The target, a KTSC domain-containing protein from Polyangium: MQNRRSSIGDQGLPTDWVRPCETEAAEDFPPRVSVTSTSLRSVGYNPEAHELDLEFKDGRLYRYSGVPPEVHDELLHAPSLGRYFLANVRGQYPCERLC

The starting binder, an antibody Fv: VH: DVQLQESGPGLVKPSQSLSLTCSVTGYSITRDAAWNWIRQFPGNKLEWMGYIASGGGTQYNPSLKNRVSITRDTSKNQFFLKLNSVTAEDTARYYCTRMKRMRMYWGQGTLVTVSA VL: DIVMTQSQKFMSTSVGDRVSITCKASQNIRRRLAWYQQKPGQSPKLLIYSASRRETGVPDRFTGSGSGTDFTLTINNMKSEDLADYFCQQLYGLTYTFGAGTKLELK

In silico complex, binder last:
Amino acid sequence: MQNRRSSIGDQGLPTDWVRPCETEAAEDFPPRVSVTSTSLRSVGYNPEAHELDLEFKDGRLYRYSGVPPEVHDELLHAPSLGRYFLANVRGQYPCERLC
Amino acid sequence: DVQLQESGPGLVKPSQSLSLTCSVTGYSITRDAAWNWIRQFPGNKLEWMGYIASGGGTQYNPSLKNRVSITRDTSKNQFFLKLNSVTAEDTARYYCTRMKRMRMYWGQGTLVTVSA
Amino acid sequence: DIVMTQSQKFMSTSVGDRVSITCKASQNIRRRLAWYQQKPGQSPKLLIYSASRRETGVPDRFTGSGSGTDFTLTINNMKSEDLADYFCQQLYGLTYTFGAGTKLELK
């Protein structure tokens, strides 16, 4: 049966549990900047990979793939980052929950 | 259990359009996934053609020079490939895939032959 | 486009051998690499994602390694059911490109 607890790292663990972000090495993550938002905590972007990393206030971290740099720029300068995300990012690009 | 089934004509004449359907069961195409078309040529070379994401956003392989479009019908839980102006070089086995957490899960594929 | 090169098109091996299949990316793709197995008449099956993570149900004799540009799929204790084509795929850029494949043959 799959282990549903999230306190264990991903080495040898069931594939459906969520790895805590604080146990990840930073090597695969672009730097994230803190943002002022009711829903987002930080935003990172890798312009070579077109990967947008969004950390939410509840601790979830998502990676969106194939995101153009203009979308990243518009998100950071939007009047509401959360509303911009819902309108222009969510469901428009493939995503993966990283933790 | 999620299943993907490709369907469409197995034979298409040159200069016409190729149209394929992917029928998805066991998972809504509007949920947290992206839906791809990938083809495999004689000789086994694989080419990613594009995707449609859960909210309808699309991305295409630019090597297809705007010949490709991917659309969906969410009420039927289907997504579609259209490839315009086909030639014999478009002869391939066409697969649809579900992409979740950047992991791809493949349908059975359908052979399409482009011949006069 | 990011070019994925599998320099060995064919590899001959024997049951019980350790086999290493390589894949080289034309630029740094970090760990955004998948390995697939394809048997005759079948669709590709995901073996490894994120360069080294095994998909559910994949035997632990399959091991992925590498990051950046150089990647390896290793099969320890090769079995006859491992006869297949093996493809790498990058998922780093705006397009998702594949290696040309390596066909594993028994001696």
């Amino acid at each position: 049966m799959q282990n549903r607890r999230s306190s264990i790292g991903d080495q040898g663990l069931p594939t459906d549990w969520v790895r805590p972000c604080e146990t990840e090495a930073a090597e695969d993550f672009p730097p994230r900047v803190s943002v002022t938002s009711t829903s987002l905590r930080s935003v990172g972007y890798n312009p070579e990979a077109h990967e947008l990393d969004l950390e939410f206030k509840d601790g979830r971290l998502y990676r969106y793939s194939g995101v153009p740099p203009e979308v990243h720029d518009e998100l950071l300068h939007a009047p509401s980052l959360g509303r911009y995300f819902l309108a222009n990012v969510r469901g428009q690009y493939p995503c993966e929950r990283l933790c | 259990d999620v299943q993907l089934q490709e369907s469409g004509p197995g034979l298409v004449k040159p200069s016409q359009s190729l149209s394929l359907t992917c029928s998805v069961t066991g998972y809504s195409i509007t949920r947290d996934a992206a839906w791809n078309w990938i083809r495999q040529f004689p000789g086994n070379k694989l080419e990613w053609m594009g995707y449609i994401a859960s909210g309808g956003g699309t991305q295409y392989n630019p090597s297809l020079k705007n010949r490709v479009s991917i659309t969906r019908d969410t009420s039927k839980n289907q997504f579609f490939l259209k490839l315009n102006s086909v030639t014999a070089e478009d002869t391939a086995r066409y697969y649809c895939t579900r992409m979740k957490r950047m992991r791809m899960y493949w349908g059975q594929g359908t052979l399409v032959t482009v011949s006069a | 486009d990011i070019v994925m090169t599998q320099s060995q098109k064919f590899m001959s091996t024997s049951v019980g051998d350790r086999v290493s299949i390589t894949c080289k990316a034309s630029q740094n793709i970090r760990r955004r690499l998948a390995w697939y197995q394809q048997k005759p008449g079948q669709s590709p099956k995901l073996l490894i994602y994120s360069a080294s993570r095994r998909e559910t149900g994949v035997p632990d004799r399959f091991t992925g390694s590498g990051s950046g540009t150089d990647f390896t799929l290793t099969i320890n204790n090769m079995k006859s059911e491992d006869l297949a084509d093996y493809f790498c795929q990058q998922l780093y850029g705006l397009t998702y490109t594949f290696g040309a494949g390596t066909k594993l043959e028994l001696k």

Residues are numbered sequentially along each chain, not by an antibody scheme, and binder residues are marked VH or VL. The site had two parts. VH covered the target's stretch from Gly91 to Arg97: VH Ala34, Tyr51 and Met99 gathered around target Pro94, while the CDR-H2 backbone hydrogen-bonded to target Gly91 and Gln92. VL faced a largely acidic patch, where VL Arg32 formed salt bridges with target Asp28 and Glu51, VL Tyr92 lay against target Glu48 and Ala49, and VL Leu94 met target His50 and Gly66.

Each candidate was made from the working design, the best one up to that point. All structures and outcomes were computed rather than measured, with each effect read from a comparison of predicted interfaces.

## Candidate 1: VL R30Y

The mutation R30Y in CDR-L1 ranked far lower than the starting design. VL Arg30 had only grazed target Glu27, Asp28 and Asn46, yet with tyrosine there the binder could not be placed reliably. Charges attract without close contact, so losing a positive side chain beside these acidic residues may have been the cost, as may the bulk of the ring.

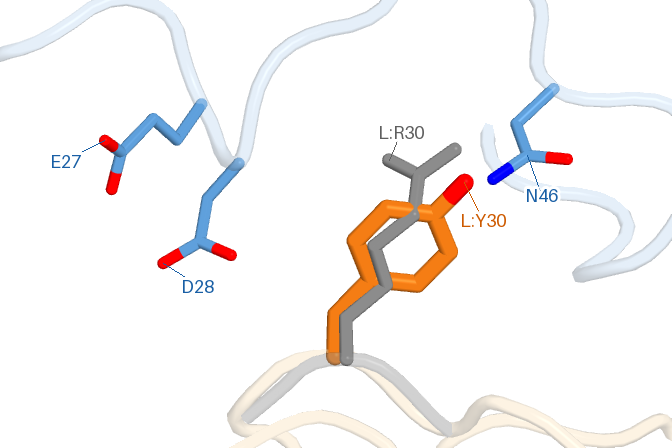
VL R30Y laid onto the earlier design's pose, with the old side chain in gray, the new one in orange and target Glu27, Asp28 and Asn46 in blue. In every panel, a dashed line is a polar contact in that particular model; the text follows the consensus of the predictions, so the two can differ.

## Candidate 2: VH G56Q and VL Y96N

Together, VH G56Q and VL Y96N were strongly disfavored by the calculation. VH Gly56 had made slight contact with target Gly91 and Gln92, as had VL Tyr96 with target Ser65 and Pro94, and the mutant gave no dependable binding geometry. Glycine allows backbone turns that glutamine resists, and asparagine fills much less space than tyrosine, so either mutation could have been responsible.

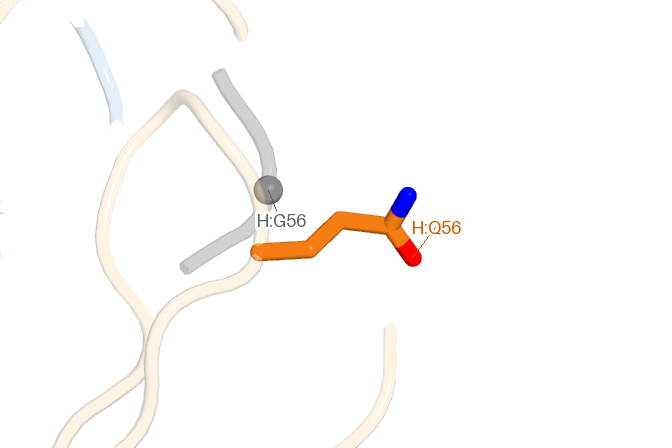
VH G56Q in close-up, with no target residue near enough to be drawn.

## Candidate 3: VL R53L

With R53L in CDR-L2, the ranking stayed about the same. VL Arg53 had no lasting contact with the target, and the leucine merely brushed target Arg19. Trading a charge for a hydrophobic group seemed to matter little this far out, and the starting sequence remained the working design.

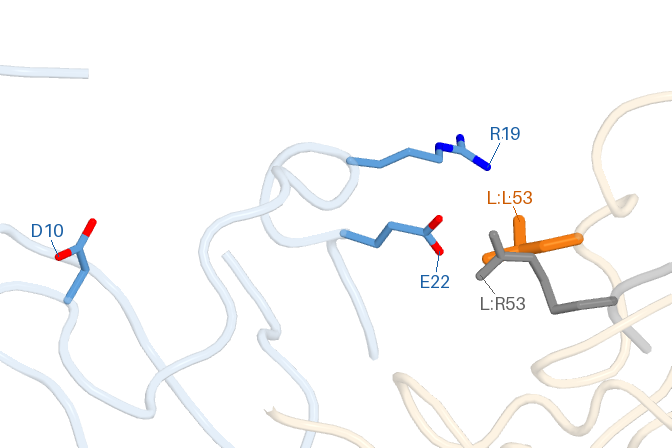
VL R53L, shown with target Asp10, Arg19 and Glu22.

## Candidate 4: VL R30K and Y92F

Predicted affinity was essentially unchanged by the VL pair R30K and Y92F, which was not kept. VL Lys30 lightly touched target Glu27, Asn46 and Glu48, much as the arginine had touched Glu27, Asp28 and Asn46. VL Phe92 rested on target Glu48 and Ala49 just as the tyrosine had, suggesting that the hydroxyl was dispensable. Set beside R30Y, the result fitted a preference for a flexible, positive side chain at VL position 30.

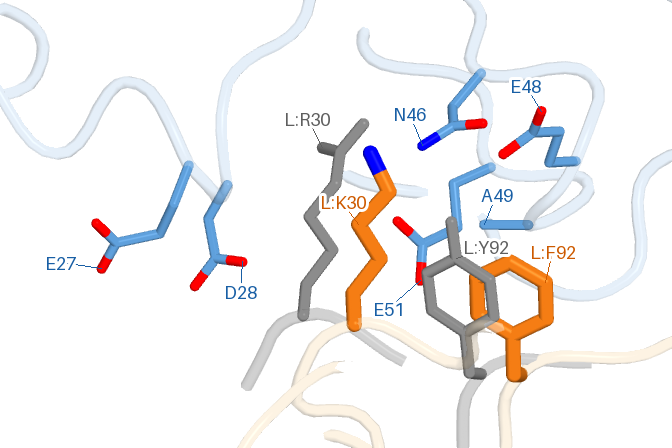
VL R30K and Y92F, with target Glu27, Asp28, Asn46, Glu48, Ala49 and Glu51.

## Candidate 5: VH R101H

The CDR-H3 mutation R101H scored far above the starting sequence and became the working design. VH Arg101 had packed against target Glu96 without forming a salt bridge, despite their opposite charges. The histidine made only glancing contact with target Cys95, Glu96 and Arg97.

These contacts did not explain so large a gain. One possibility is that a long, positive side chain was poorly suited to a spot near target Arg97, and that the shorter, mostly neutral histidine eased the mismatch.

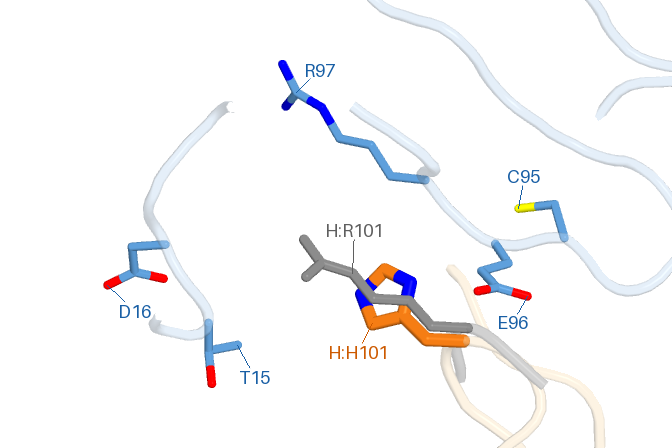
VH R101H, with target Thr15, Asp16, Cys95, Glu96 and Arg97.

## Candidate 6: VH Y51I and S54L

When Y51I and S54L were combined in CDR-H2, the modelled interface deteriorated sharply. VH Tyr51 had pressed against target Pro94, and VH Ser54 had just reached target Gly91; afterwards, no trustworthy placement emerged. Aromatic rings stack well on proline, and isoleucine lacks that flat face. Leucine also put a larger, nonpolar group next to the target backbone, so the loss could not be assigned to either mutation alone.

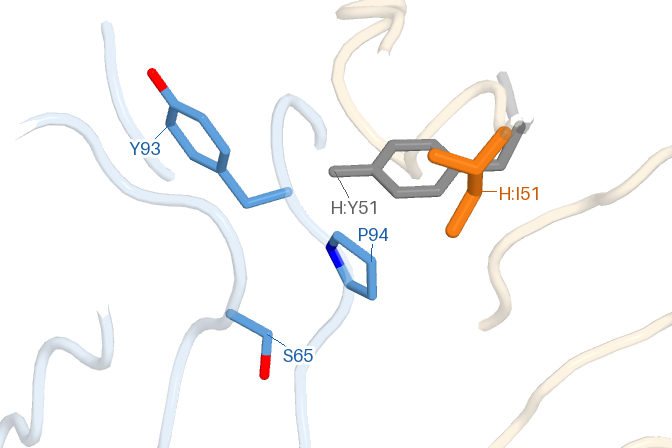
VH Y51I laid onto the earlier design's pose, with target Ser65, Tyr93 and Pro94.

## Candidate 7: VH G57T and VL Y96T

The candidate carrying VH G57T and VL Y96T ranked far lower than the working design. VH Thr57 kept the glycine's backbone hydrogen bond to target Gln92 and added further hydrogen bonding and packing with that residue. VL Thr96 lost the tyrosine's light contact with target Ser65 and Pro94.

The binder also shifted. VH Ser54 gained a hydrogen bond to the backbone of target Gly91, while VH Ala53 left target Tyr93 and VL Arg31 lost a salt bridge with target Asp28. Because the contacts at VH position 57 had grown, removal of the VL Tyr96 ring looked the likelier cause, though it was not tested alone.

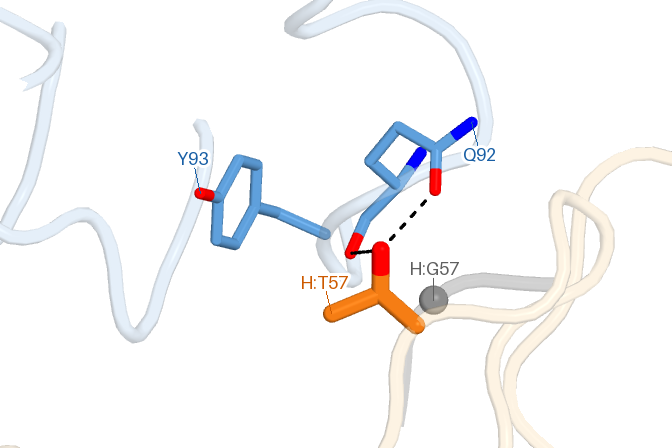
VH G57T beside target Gln92 and Tyr93.

## Candidate 8: VH G57T and H101E

Pairing G57T with H101E, both in VH, was favored by the calculation, and both mutations entered the working design. VH Thr57 again added a hydrogen bond and packing to the backbone bond with target Gln92. Where the histidine had made only faint contact, VH Glu101 packed against target Glu96 and hydrogen-bonded to the backbone of target Arg97. A carboxylate is a good acceptor for a backbone NH, which may be why an acid could sit beside another acid here.

Elsewhere, VH Ser54 gained its bond to the target Gly91 backbone, and VL Arg30 gained packing against target Asp28 and a salt bridge with target Glu51. VH Ala53 lost target Tyr93, and VL Arg31 and Arg32 lost their salt bridges with target Asp28. Neither mutation could take sole credit, but threonine was evidently acceptable, which added to the suspicion that VL Y96T had hurt the previous candidate.

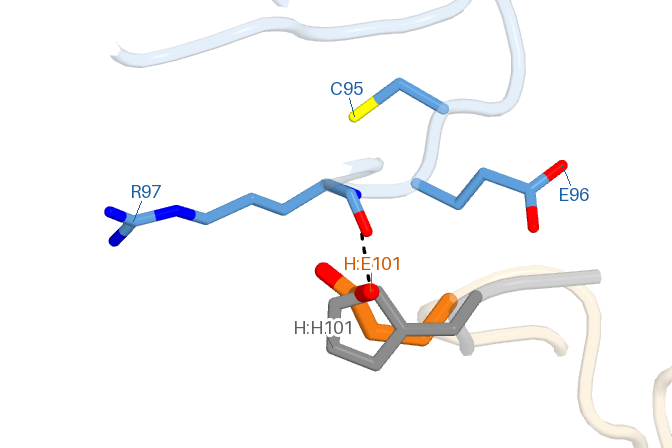
VH H101E, with target Cys95, Glu96 and Arg97.

## Candidate 9: VL Y92D

Predicted affinity was lower with Y92D in CDR-L3. VL Tyr92 had lain against target Ala49, whereas the aspartate brought a negative charge close to target Glu51. The binder moved, and packing was lost between VH Ala34 and target Pro94, VH Met102 and target Ser65, and VL Arg30 and target Asp28. Repulsion from the acidic patch, together with the loss of a nonpolar surface, probably unsettled both chains.

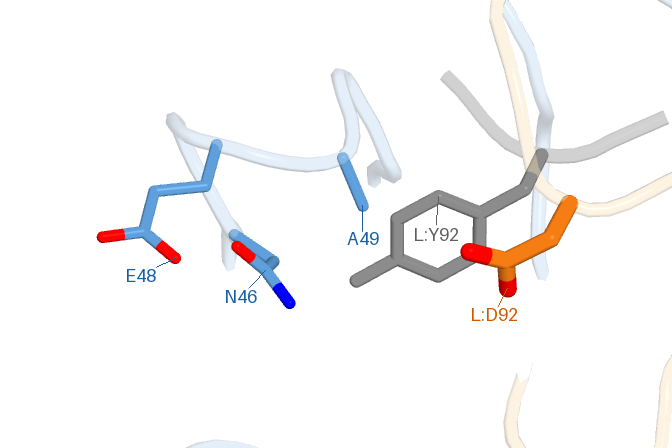
VL Y92D, shown with target Asn46, Glu48 and Ala49.

## Candidate 10: VL E55D

The CDR-L2 mutation E55D scored about level with the working design and was not adopted. Neither glutamate nor aspartate held a contact with the target, so shortening the side chain while keeping its charge had little to act on.

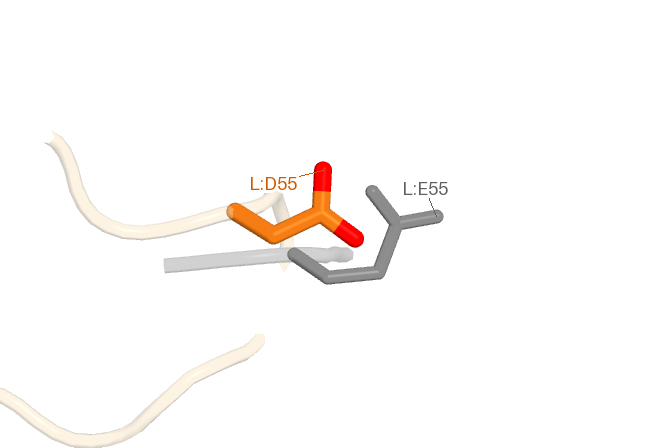
VL E55D, with no target residue close enough to appear.

## Candidate 11: VH T57R

With T57R in CDR-H2, the modelled interface improved, and the mutation was carried forward. VH Arg57 gave up the threonine's extra hydrogen bond to target Gln92 but kept the backbone bond, and its packing extended from target Gln92 to Tyr93. Arginine's long chain and flat guanidinium group can lie along amide and aromatic side chains, so broader coverage plausibly outweighed the lost bond. No salt bridge was involved.

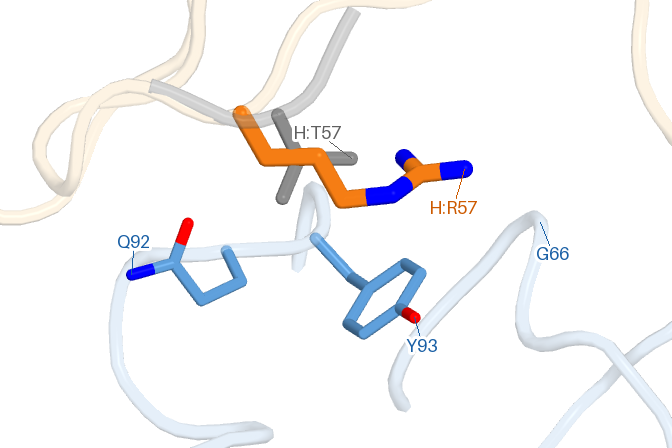
VH T57R, with target Gly66, Gln92 and Tyr93.

## Candidate 12: VL R31E

Reversing a charge in CDR-L1 with R31E left the ranking about where it was. Neither side chain at VL position 31 engaged the target steadily, although neighboring VL Arg30 lost a salt bridge with target Asp28. That bridge appeared to be expendable, and the working design stayed as it was.

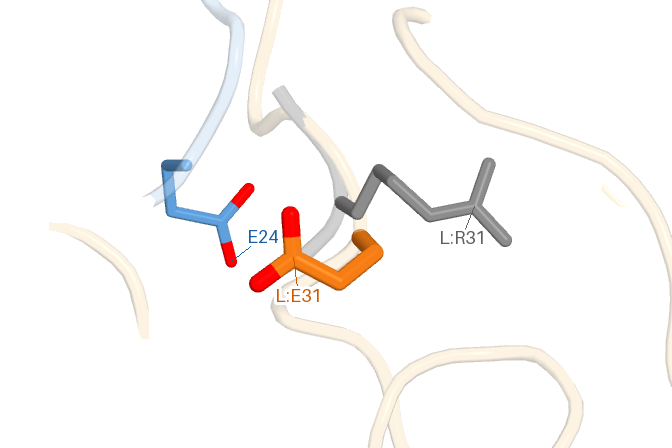
VL R31E, shown with target Glu24.

## Candidate 13: VL Q27M

The calculation was indifferent to Q27M in CDR-L1. VL Gln27 had no stable partner on the target, and the more hydrophobic methionine found none either, so the glutamine stayed.

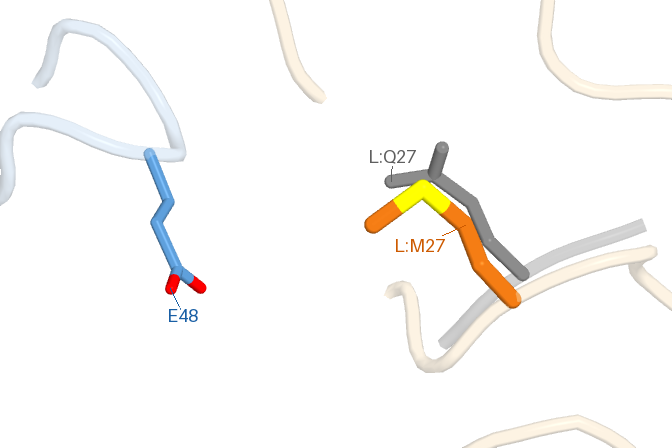
VL Q27M, shown with target Glu48.

## Candidate 14: VH D32G

In CDR-H1, D32G made no appreciable difference to predicted affinity and was not retained. VH Asp32 had only skimmed target Cys95, and glycine lost that contact, which had apparently contributed little.

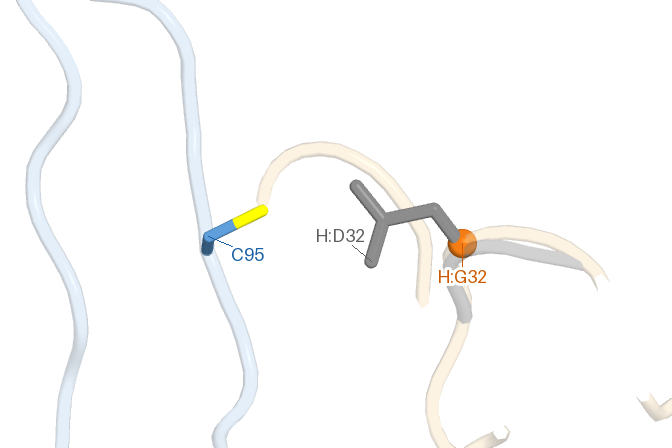
VH D32G beside target Cys95.

## Candidate 15: VL R53K

The CDR-L2 mutation R53K ranked alongside the working design without replacing it. Lysine, like arginine, made no persistent contact with the target. Together with the earlier leucine, this suggested that VL position 53 was tolerant of both charged and nonpolar side chains.

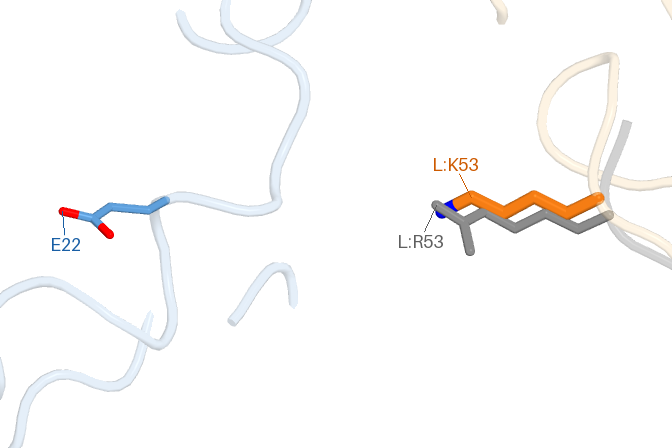
VL R53K, shown with target Glu22.

## Candidate 16: VH A53L

A53L in CDR-H2 scored far below the working design. VH Ala53 had sat against target Gln92, and the leucine reached target Tyr93 and Pro94 as well. Around it, however, VH Arg57 lost its backbone hydrogen bond to target Gln92, VH Ala34 came off target Pro94, and VH Met102 came off target Ser65. The larger side chain seems to have acted as a wedge, gaining contacts of its own while holding its neighbors away.

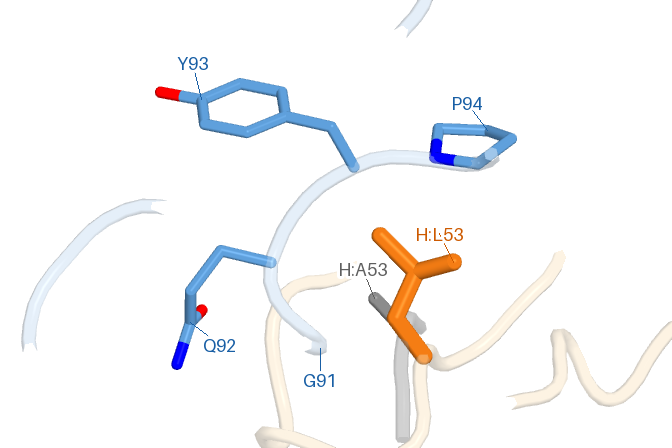
VH A53L, with target Gly91, Gln92, Tyr93 and Pro94.

## Candidate 17: VL Y92I

The modelled interface held steady with Y92I in CDR-L3, and the tyrosine was kept. VL Ile92 packed against target Ala49 as the ring had, and VL Arg31 regained a salt bridge with target Asp28. With phenylalanine and isoleucine tolerated and aspartate disfavored, this position appeared to need a nonpolar surface, though not necessarily an aromatic one.

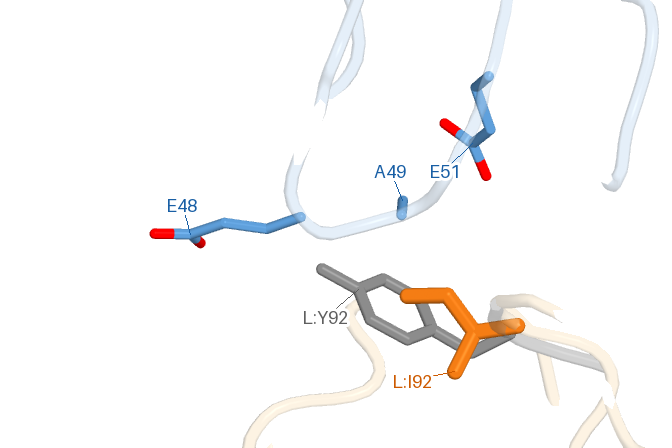
VL Y92I, with target Glu48, Ala49 and Glu51.

## Candidate 18: VH Y51H and VL R32S

The combination of VH Y51H and VL R32S ranked lower than the working design. VH His51 preserved the packing against target Pro94. VL Arg32 had formed salt bridges with target Glu51 and Glu96 and a hydrogen bond with target Ser65, despite lying near the like charge of target Arg63; serine kept none of these contacts.

The binder shifted, VH Met102 lost target Ser65, and VL Arg30 lost its salt bridge with target Asp28. The missing arginine was the more obvious explanation, but a cost from the histidine could not be excluded.

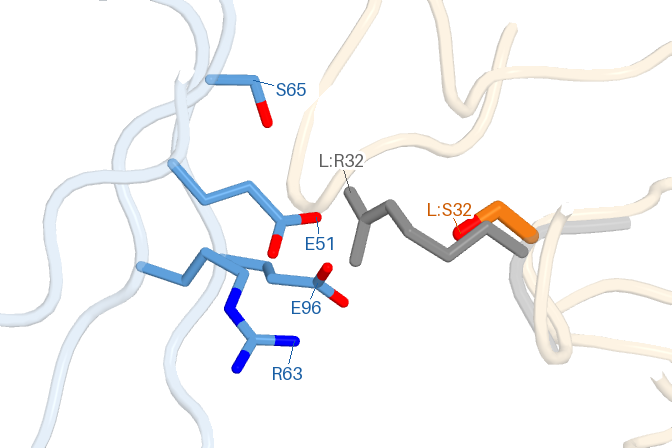
VL R32S, with target Glu51, Arg63, Ser65 and Glu96.

## The final design

The best design was candidate 11: VH: DVQLQESGPGLVKPSQSLSLTCSVTGYSITRDAAWNWIRQFPGNKLEWMGYIASGGRTQYNPSLKNRVSITRDTSKNQFFLKLNSVTAEDTARYYCTRMKEMRMYWGQGTLVTVSA VL: DIVMTQSQKFMSTSVGDRVSITCKASQNIRRRLAWYQQKPGQSPKLLIYSASRRETGVPDRFTGSGSGTDFTLTINNMKSEDLADYFCQQLYGLTYTFGAGTKLELK

It differed from the start by VH G57R and VH R101E, reached by way of threonine and histidine respectively. It ranked far higher than the starting design, and its interface was predicted with confidence.

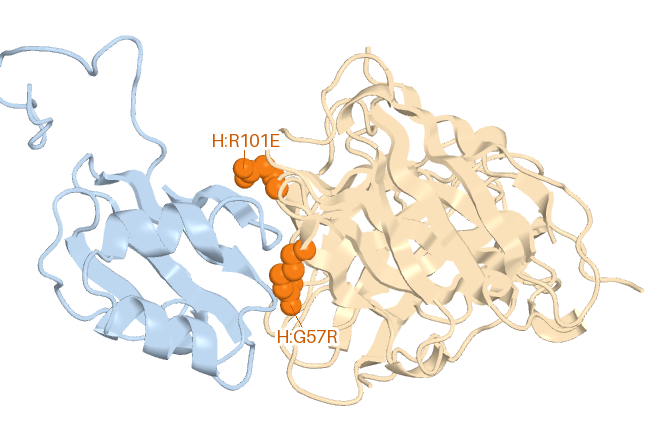
The whole final complex, with the target in pale blue, the binder in pale orange and the side chains that differ from the start as orange spheres.

## What the predictions favored

On the VH side, the predictions favored a close fit to the target's Gly91 to Arg97 stretch. VH Ala34, Tyr51, Met99 and Met102 enclosed target Pro94 with nonpolar and aromatic surfaces, while VH Ser54, Gly55 and Arg57 hydrogen-bonded to target Gly91 or Gln92. Small alanine suited VH position 53, and position 57 did best with an arginine that reached target Tyr93. At VH position 101, histidine was much preferred to arginine, and the best design used a glutamate bonded to the target Arg97 backbone.

On the VL side, they favored positive side chains at positions 30 and 32, facing target Asp28, Glu51 and Glu96, and a nonpolar surface at position 92 against target Ala49. VL Leu94 covered target His50 and Gly66 but was never varied. The mutations tried at VL positions 27, 31, 53 and 55 and at VH position 32 made little difference.

The clearest things to avoid were a bulky residue at VH position 53, tyrosine at VL position 30 and an acid at VL position 92. Replacing VH Tyr51, Ser54 or Gly56, or VL Arg32 or Tyr96, was also disfavored in the predictions, although that evidence came only from paired mutations.